# Designing a minibinder against MraZ

The target was the transcriptional regulator MraZ from Bacillota.

Target sequence: MALTALMGTYHHNIDAKGRMSFPTKLRDLLGGEFYVTKSINQKCLTIYSKSEWEKLANKIAELPDSMGGLDIKRWLFSGAGELVPDKQGRVLIPSDLREFAGLKKDVVVIGLDDKAEIWDKELWDAQQSNMDMSAMLAAMQQLGI

Starting binder sequence: SARDFAPGMTLLILLTQGSDEVVRLVRRFNREIKEGGFPAEERYRRFPELMREVAAARARAAQ

A model of the two together, with the target as the first chain:
Amino acid sequence: MALTALMGTYHHNIDAKGRMSFPTKLRDLLGGEFYVTKSINQKCLTIYSKSEWEKLANKIAELPDSMGGLDIKRWLFSGAGELVPDKQGRVLIPSDLREFAGLKKDVVVIGLDDKAEIWDKELWDAQQSNMDMSAMLAAMQQLGI
Amino acid sequence: SARDFAPGMTLLILLTQGSDEVVRLVRRFNREIKEGGFPAEERYRRFPELMREVAAARARAAQ
């Protein structure tokens, strides 16, 4: 069985223009087209393969416009973009997305099975330091892990 | 509008991360809202009812 899960933690830099190298192992699995948008529930960016992006877009289309669907489209799609690596494997992160995620110079890219995330390094370290391990372990026990 | 953003985000999170029963409840709600043509007061009365059904479904799954 071929391993297709996005995994690992990668430390990279983003320059003043918003360009950063993207981890090669993640690029190989994401394919030639992958997409970036704001995270739904974290102060970071989320990276989707084309197929995972299409699944999300279909779920957003299920939302009633009169009950938030239009507002969600404005939130997620207006800032979303396709990332296309250059010859050196660098991608351009749009400025509005860098601002949303608070990206400075040091960034962390993590694989999360069917998606990846880009975090500001300082925010990532703070997130990891504040993790509630007791609640997490309890949830894992409920799932039989 | 700002009034709609939080319920919309909640519906999206439930569709992406909910159990099969939760997803079915949300899809039924979304369909009824799309098809019913309800005024805003009725839509926002129905949303807490959905959330109570979701809570009940989660409680059953935790048994």

All structures and binding effects here are model predictions, and experiments might show something different.

## 1. R27→A

The starting design served as the template. Its R27, in helix 2, formed a salt bridge with target E62. With alanine there, computed binding went down sharply, and the mutant could not be placed reliably on the target. Alanine has neither the reach nor the charge to pair with glutamate, so the bridge was probably an important anchor.

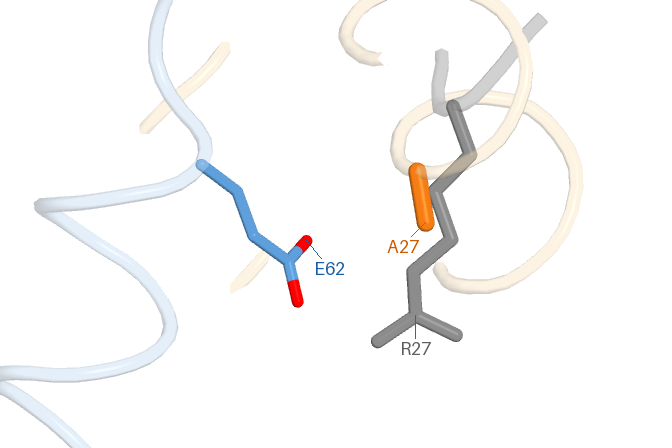
R27→A near target E62, with the old side chain gray, the new one orange and target residues blue. Throughout, dashed lines are the polar contacts of just the one model drawn; a bond that most other predictions lack is treated as absent in the text.

## 2. I33→E

Binder I33, also in helix 2, rested against target P64. Computed binding went down on replacing it with glutamate. The new residue touched both P64 and M67, but binder S1 lost its backbone hydrogen bond to target D71, and binder I13 left target I40. A carboxylate is costly to shield from water and probably suited these nonpolar neighbors poorly.

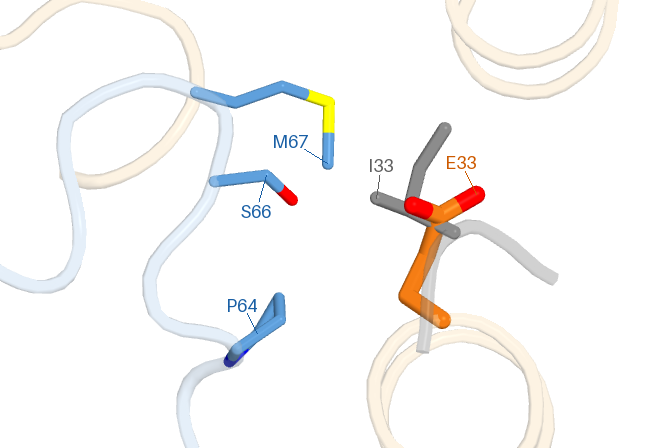
I33→E with target P64, S66 and M67.

## 3. D4→N and I33→E

This mutant paired the same glutamate with a substitution at binder D4, in helix 1, which lay near the like charge of target D71. Again, computed binding went down. N4 only grazed target S66, M67, G68 and D71, while E33 met P64 and M67. Removing a possible repulsion apparently could not make up for the glutamate.

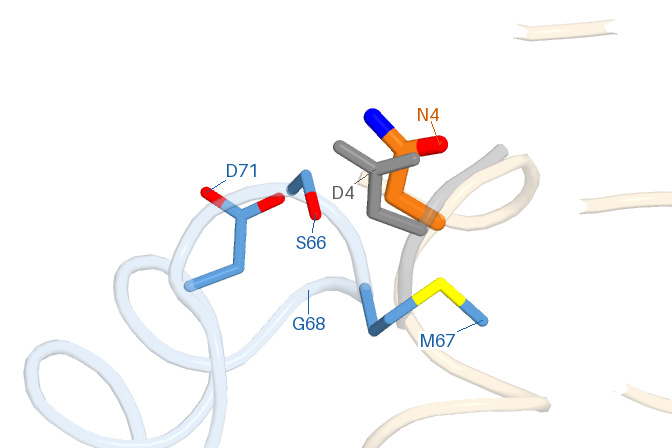
D4→N with target S66, M67, G68 and D71.

## 4. N30→F

Binder N30 sat against target P64 from helix 2. Phenylalanine in its place sent computed binding down steeply. The ring spread over target E62, L63 and P64, but binder K34 lost its contact with P64 and its hydrogen bond to the backbone of A61. The added bulk may have displaced a more useful neighbor.

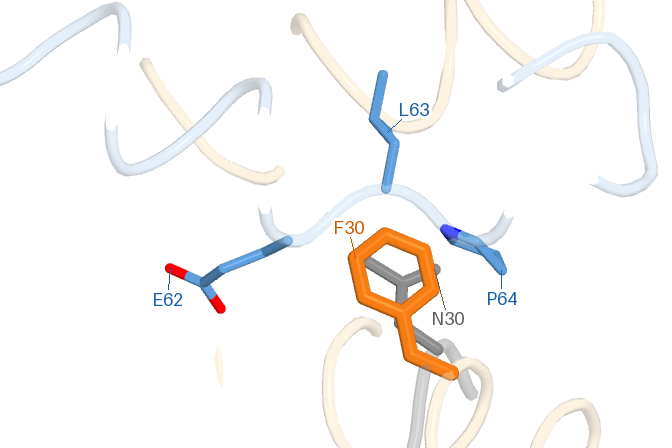
N30→F with target E62, L63 and P64.

## 5. R43→T

From helix 3, binder R43 lay along target S66 and M67 and hydrogen-bonded to the S66 backbone. Computed binding went down with threonine, which kept only the M67 contact. Binder F5 also parted from target W75. A short, branched side chain probably could not cover this loop as arginine had.

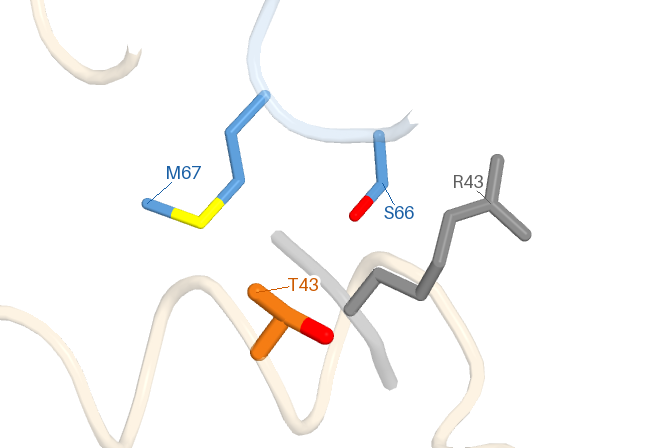
R43→T with target S66 and M67.

## 6. P7→V and F29→Y

Binder P7 in helix 1 and F29 in helix 2 both leaned on target M67. The double substitution left computed binding about level, and the template was retained. V7 maintained the contact, whereas Y29 hardly reached the methionine and binder F47 lost it. The substitutions may each have been neutral, or their effects may have canceled.

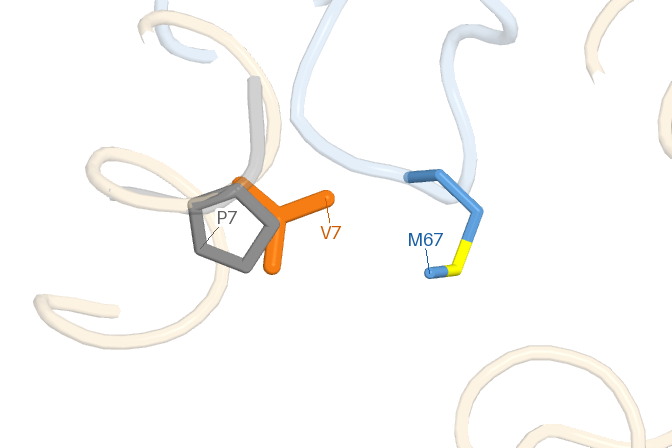
P7→V with target M67.

## 7. R27→Q

Glutamine replaced the binder arginine that paired with target E62. Computed binding went down, though less than with alanine. Q27 still touched E62 and hydrogen-bonded to it. The series suggested that a neutral polar partner recovered part of the interaction, while a long, positive one served the glutamate better.

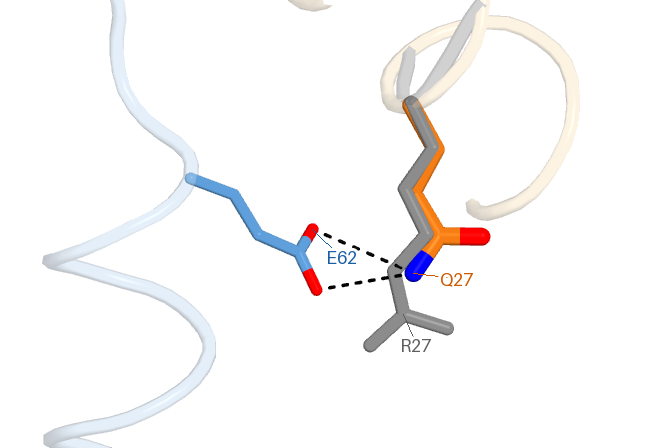
R27→Q near target E62, with the old binder laid onto the new pose.

## 8. P7→I and Q17→Y

Both positions lay in binder helix 1, where P7 touched target M67 and Q17 just brushed target N41. Computed binding went up, and this mutant became the template. I7 stayed against M67, Y17 found no consistent partner, and binder L12 gained contact with target L56. Binder R43 now hydrogen-bonded to the side chain of target S66 instead of its backbone. Isoleucine may have suited the flexible, nonpolar methionine, but neither substitution was tested alone, so the credit could not be divided.

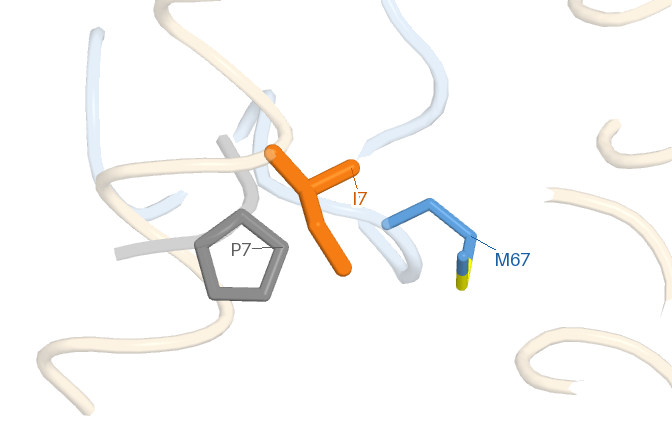
P7→I with target M67.

## 9. R43→H

In the new template, binder R43 lay against target S66 and M67 and hydrogen-bonded to the serine. Histidine brought computed binding down. Like threonine, it touched only M67, and the bond between binder S1 and target D71 also disappeared. A compact ring seemed a poor replacement for a long, flexible chain.

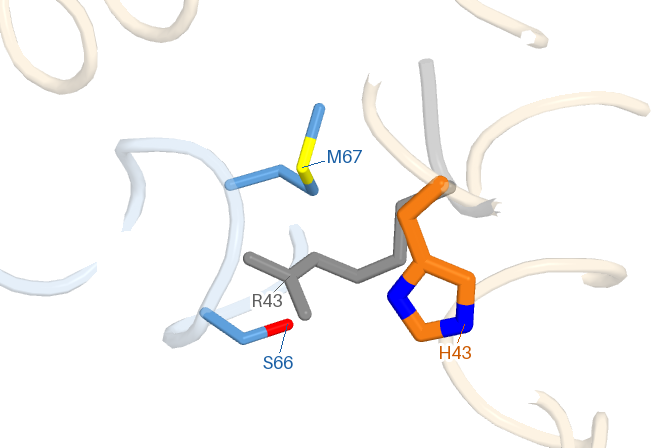
R43→H with target S66 and M67.

## 10. F5→W

Binder F5, early in helix 1, nestled against target D71, I72 and W75. With tryptophan, computed binding was essentially unchanged, and the substitution was not kept. W5 retained D71 and I72 but lost W75. The site appeared to accept either aromatic ring without rewarding the larger one.

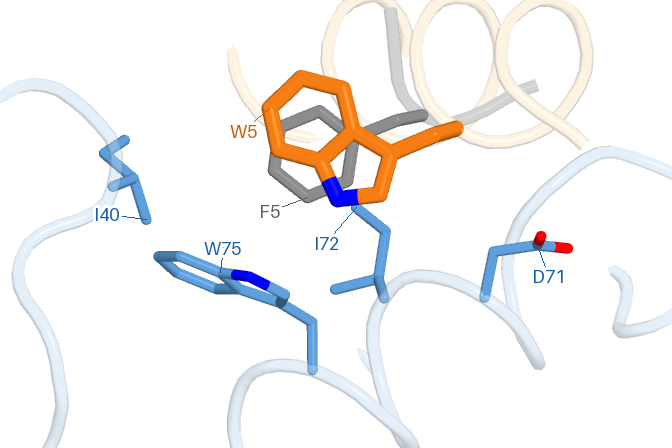
F5→W with target I40, D71, I72 and W75.

## 11. G8→K

Binder G8, in helix 1, made only glancing contact with target L63, M67, G68 and I72. Computed binding went down a long way with lysine. K8 pressed against M67 and I72 and hydrogen-bonded to the G68 backbone, but binder S1 and F5 both lost hold of target D71. Glycine had probably allowed a close approach that a long, charged side chain disturbed.

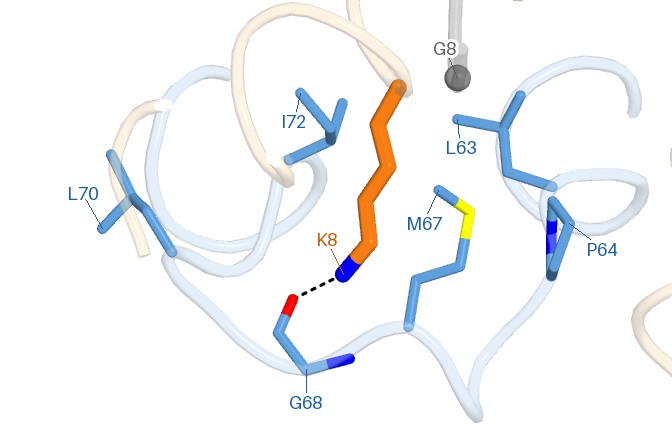
G8→K with target L63, P64, M67, G68, L70 and I72.

## 12. K34→Y and R43→H

Binder K34, in helix 2, hydrogen-bonded to the backbone of target A61 and E62 and touched E62 and P64, while binder R43 engaged target S66 and M67. Replacing both drove computed binding far down, leaving no dependable model of the complex. Histidine alone had cost less, so the tyrosine probably added to the damage. Its rigid ring would struggle to mimic a lysine amine reaching for backbone carbonyls.

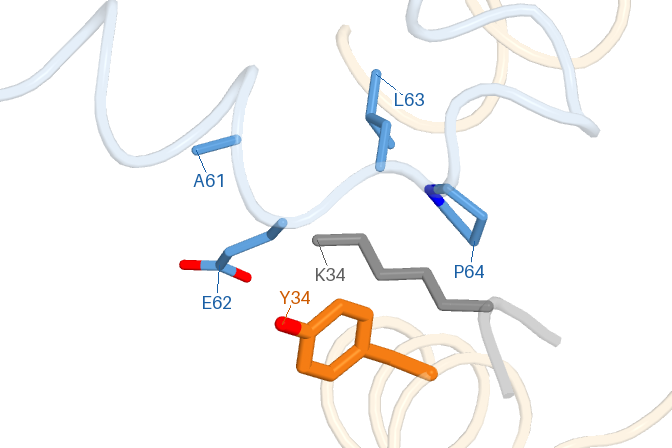
K34→Y with target A61, E62, L63 and P64.

## 13. I13→K

Binder I13, in helix 1, had touched target I40 at the start but had no lasting contact in the current template. With lysine, computed binding went up, and the substitution was carried forward. K13 lay along I40 and hydrogen-bonded both to its backbone and to target N41. Binder Y17 also gained a hydrogen bond to N41. Lysine likely suited this loop by offering a hydrocarbon stem to the isoleucine and an amine to the polar groups.

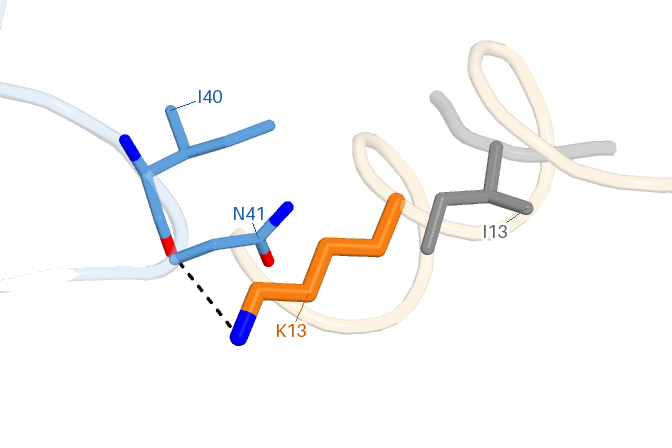
I13→K with target I40 and N41.

## 14. T16→I

Binder T16, further along helix 1, only skimmed target K59. Isoleucine took computed binding up, making this mutant the template. I16 itself made just faint contact with target I40, L56 and K59. Nearby, binder L12 traded target I40 for K59, and binder L15 reached target E62. The direct contacts explained little, although isoleucine may have steadied the helix or helped its neighbors settle.

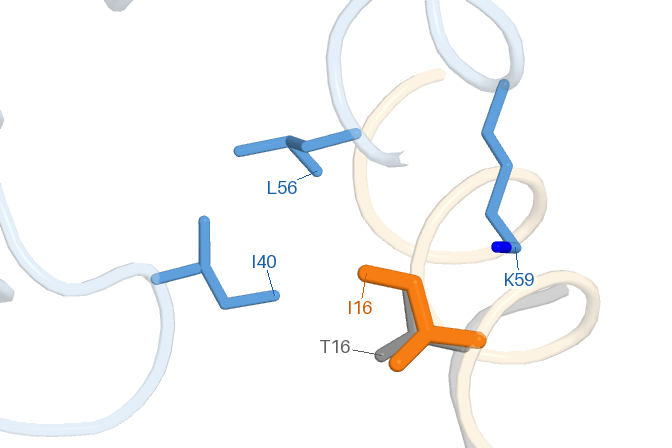
T16→I with target I40, L56 and K59.

## 15. L12→P

From the middle of helix 1, binder L12 fitted against target K59 and I60. Computed binding went down drastically with proline, and no trustworthy bound arrangement emerged. Proline lacks the amide hydrogen needed within a helix, so it probably distorted the backbone as well as removing the leucine's nonpolar contacts.

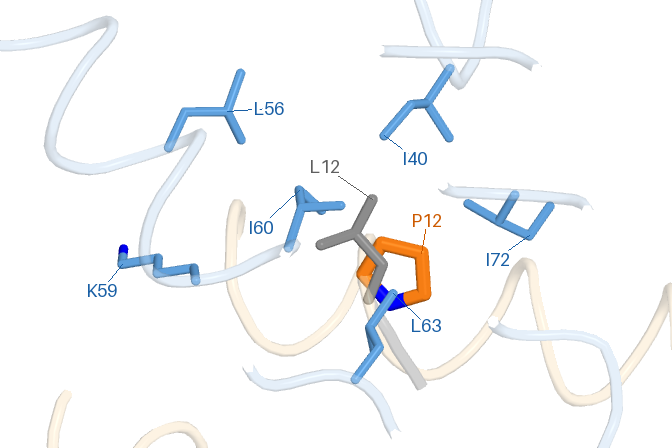
L12→P with target I40, L56, K59, I60, L63 and I72.

## 16. R27→A and R43→D

Binder R27 held its salt bridge with target E62, and binder R43 now rested on target S66 and M67 without a hydrogen bond. Exchanging both arginines sent computed binding down heavily, and the binder's position became uncertain. R27→A alone had done as much in the starting design, so the aspartate's share could not be judged.

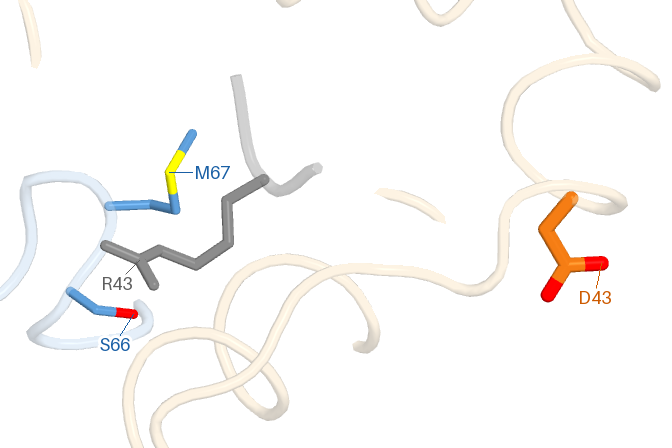
R43→D near target S66 and M67, with the mutant laid onto the earlier design's pose.

## 17. R43→H

Histidine again replaced binder R43, which lay across target S66 and M67, this time in the template carrying K13 and I16. Computed binding went down. H43 touched M67 and even hydrogen-bonded to S66, but no longer lay snugly against the serine. Arginine's advantage therefore seemed to come from covering both residues more than from a hydrogen bond.

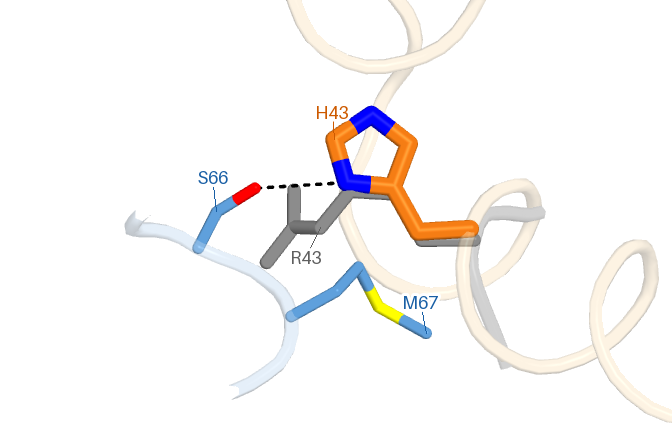
R43→H with target S66 and M67.

## 18. D4→L

Binder D4 still sat near the negative charge of target D71. Computed binding held roughly steady with leucine, so the template stood. L4 removed the like-charge pairing and touched target M67. As with asparagine earlier, there was no clear benefit, suggesting that the repulsion had been mild.

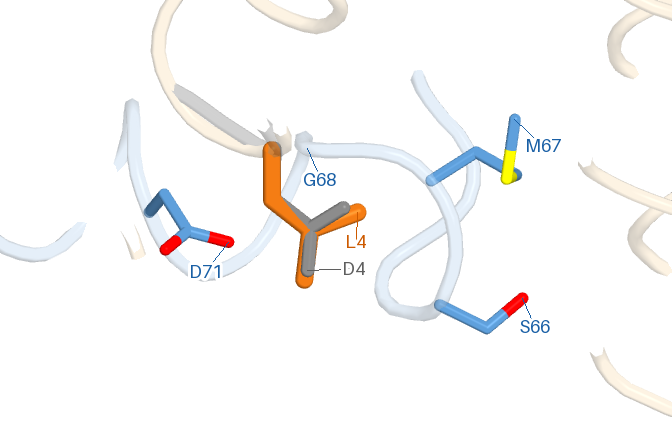
D4→L with target S66, M67, G68 and D71.

## What the predictions favor for MraZ

The best design was mutant 14, which carried P7→I, I13→K, T16→I and Q17→Y, all in helix 1. Its predicted binding was far better than that of the starting design, and its interface was modeled with confidence.

Final binder sequence: SARDFAIGMTLLKLLIYGSDEVVRLVRRFNREIKEGGFPAEERYRRFPELMREVAAARARAAQ

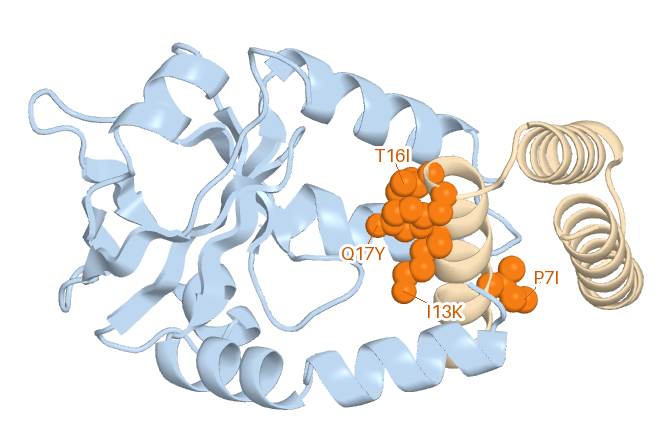
The whole final complex, with the target pale blue, the binder pale orange and the side chains that differ from the start as orange spheres.

The predictions favored long, positive side chains at the binder's polar anchors: R27 paired with target E62, K34 bonded to the backbone of target A61 and E62, and K13 engaged target I40 and N41, with Y17 also bonding to N41. At binder position 43, arginine spanning target S66 and M67 outperformed the shorter residues tried.

Nonpolar side chains carried much of the remaining interface. Binder F5 and M9 met target I72 and W75, L12 met K59 and I60, I33 met P64, and I7 and Y44 met M67. Isoleucine was preferred to threonine at binder position 16 despite little direct contact.

The predictions argued against a long side chain at binder position 8, a large ring at 30 and probably 34, a negative charge at 33, proline at 12, and loss of the charge at 27. A larger ring at 5 or removal of the charge at 4 offered no clear gain. New contacts alone were a poor guide, since several mutants gained them while losing established ones nearby.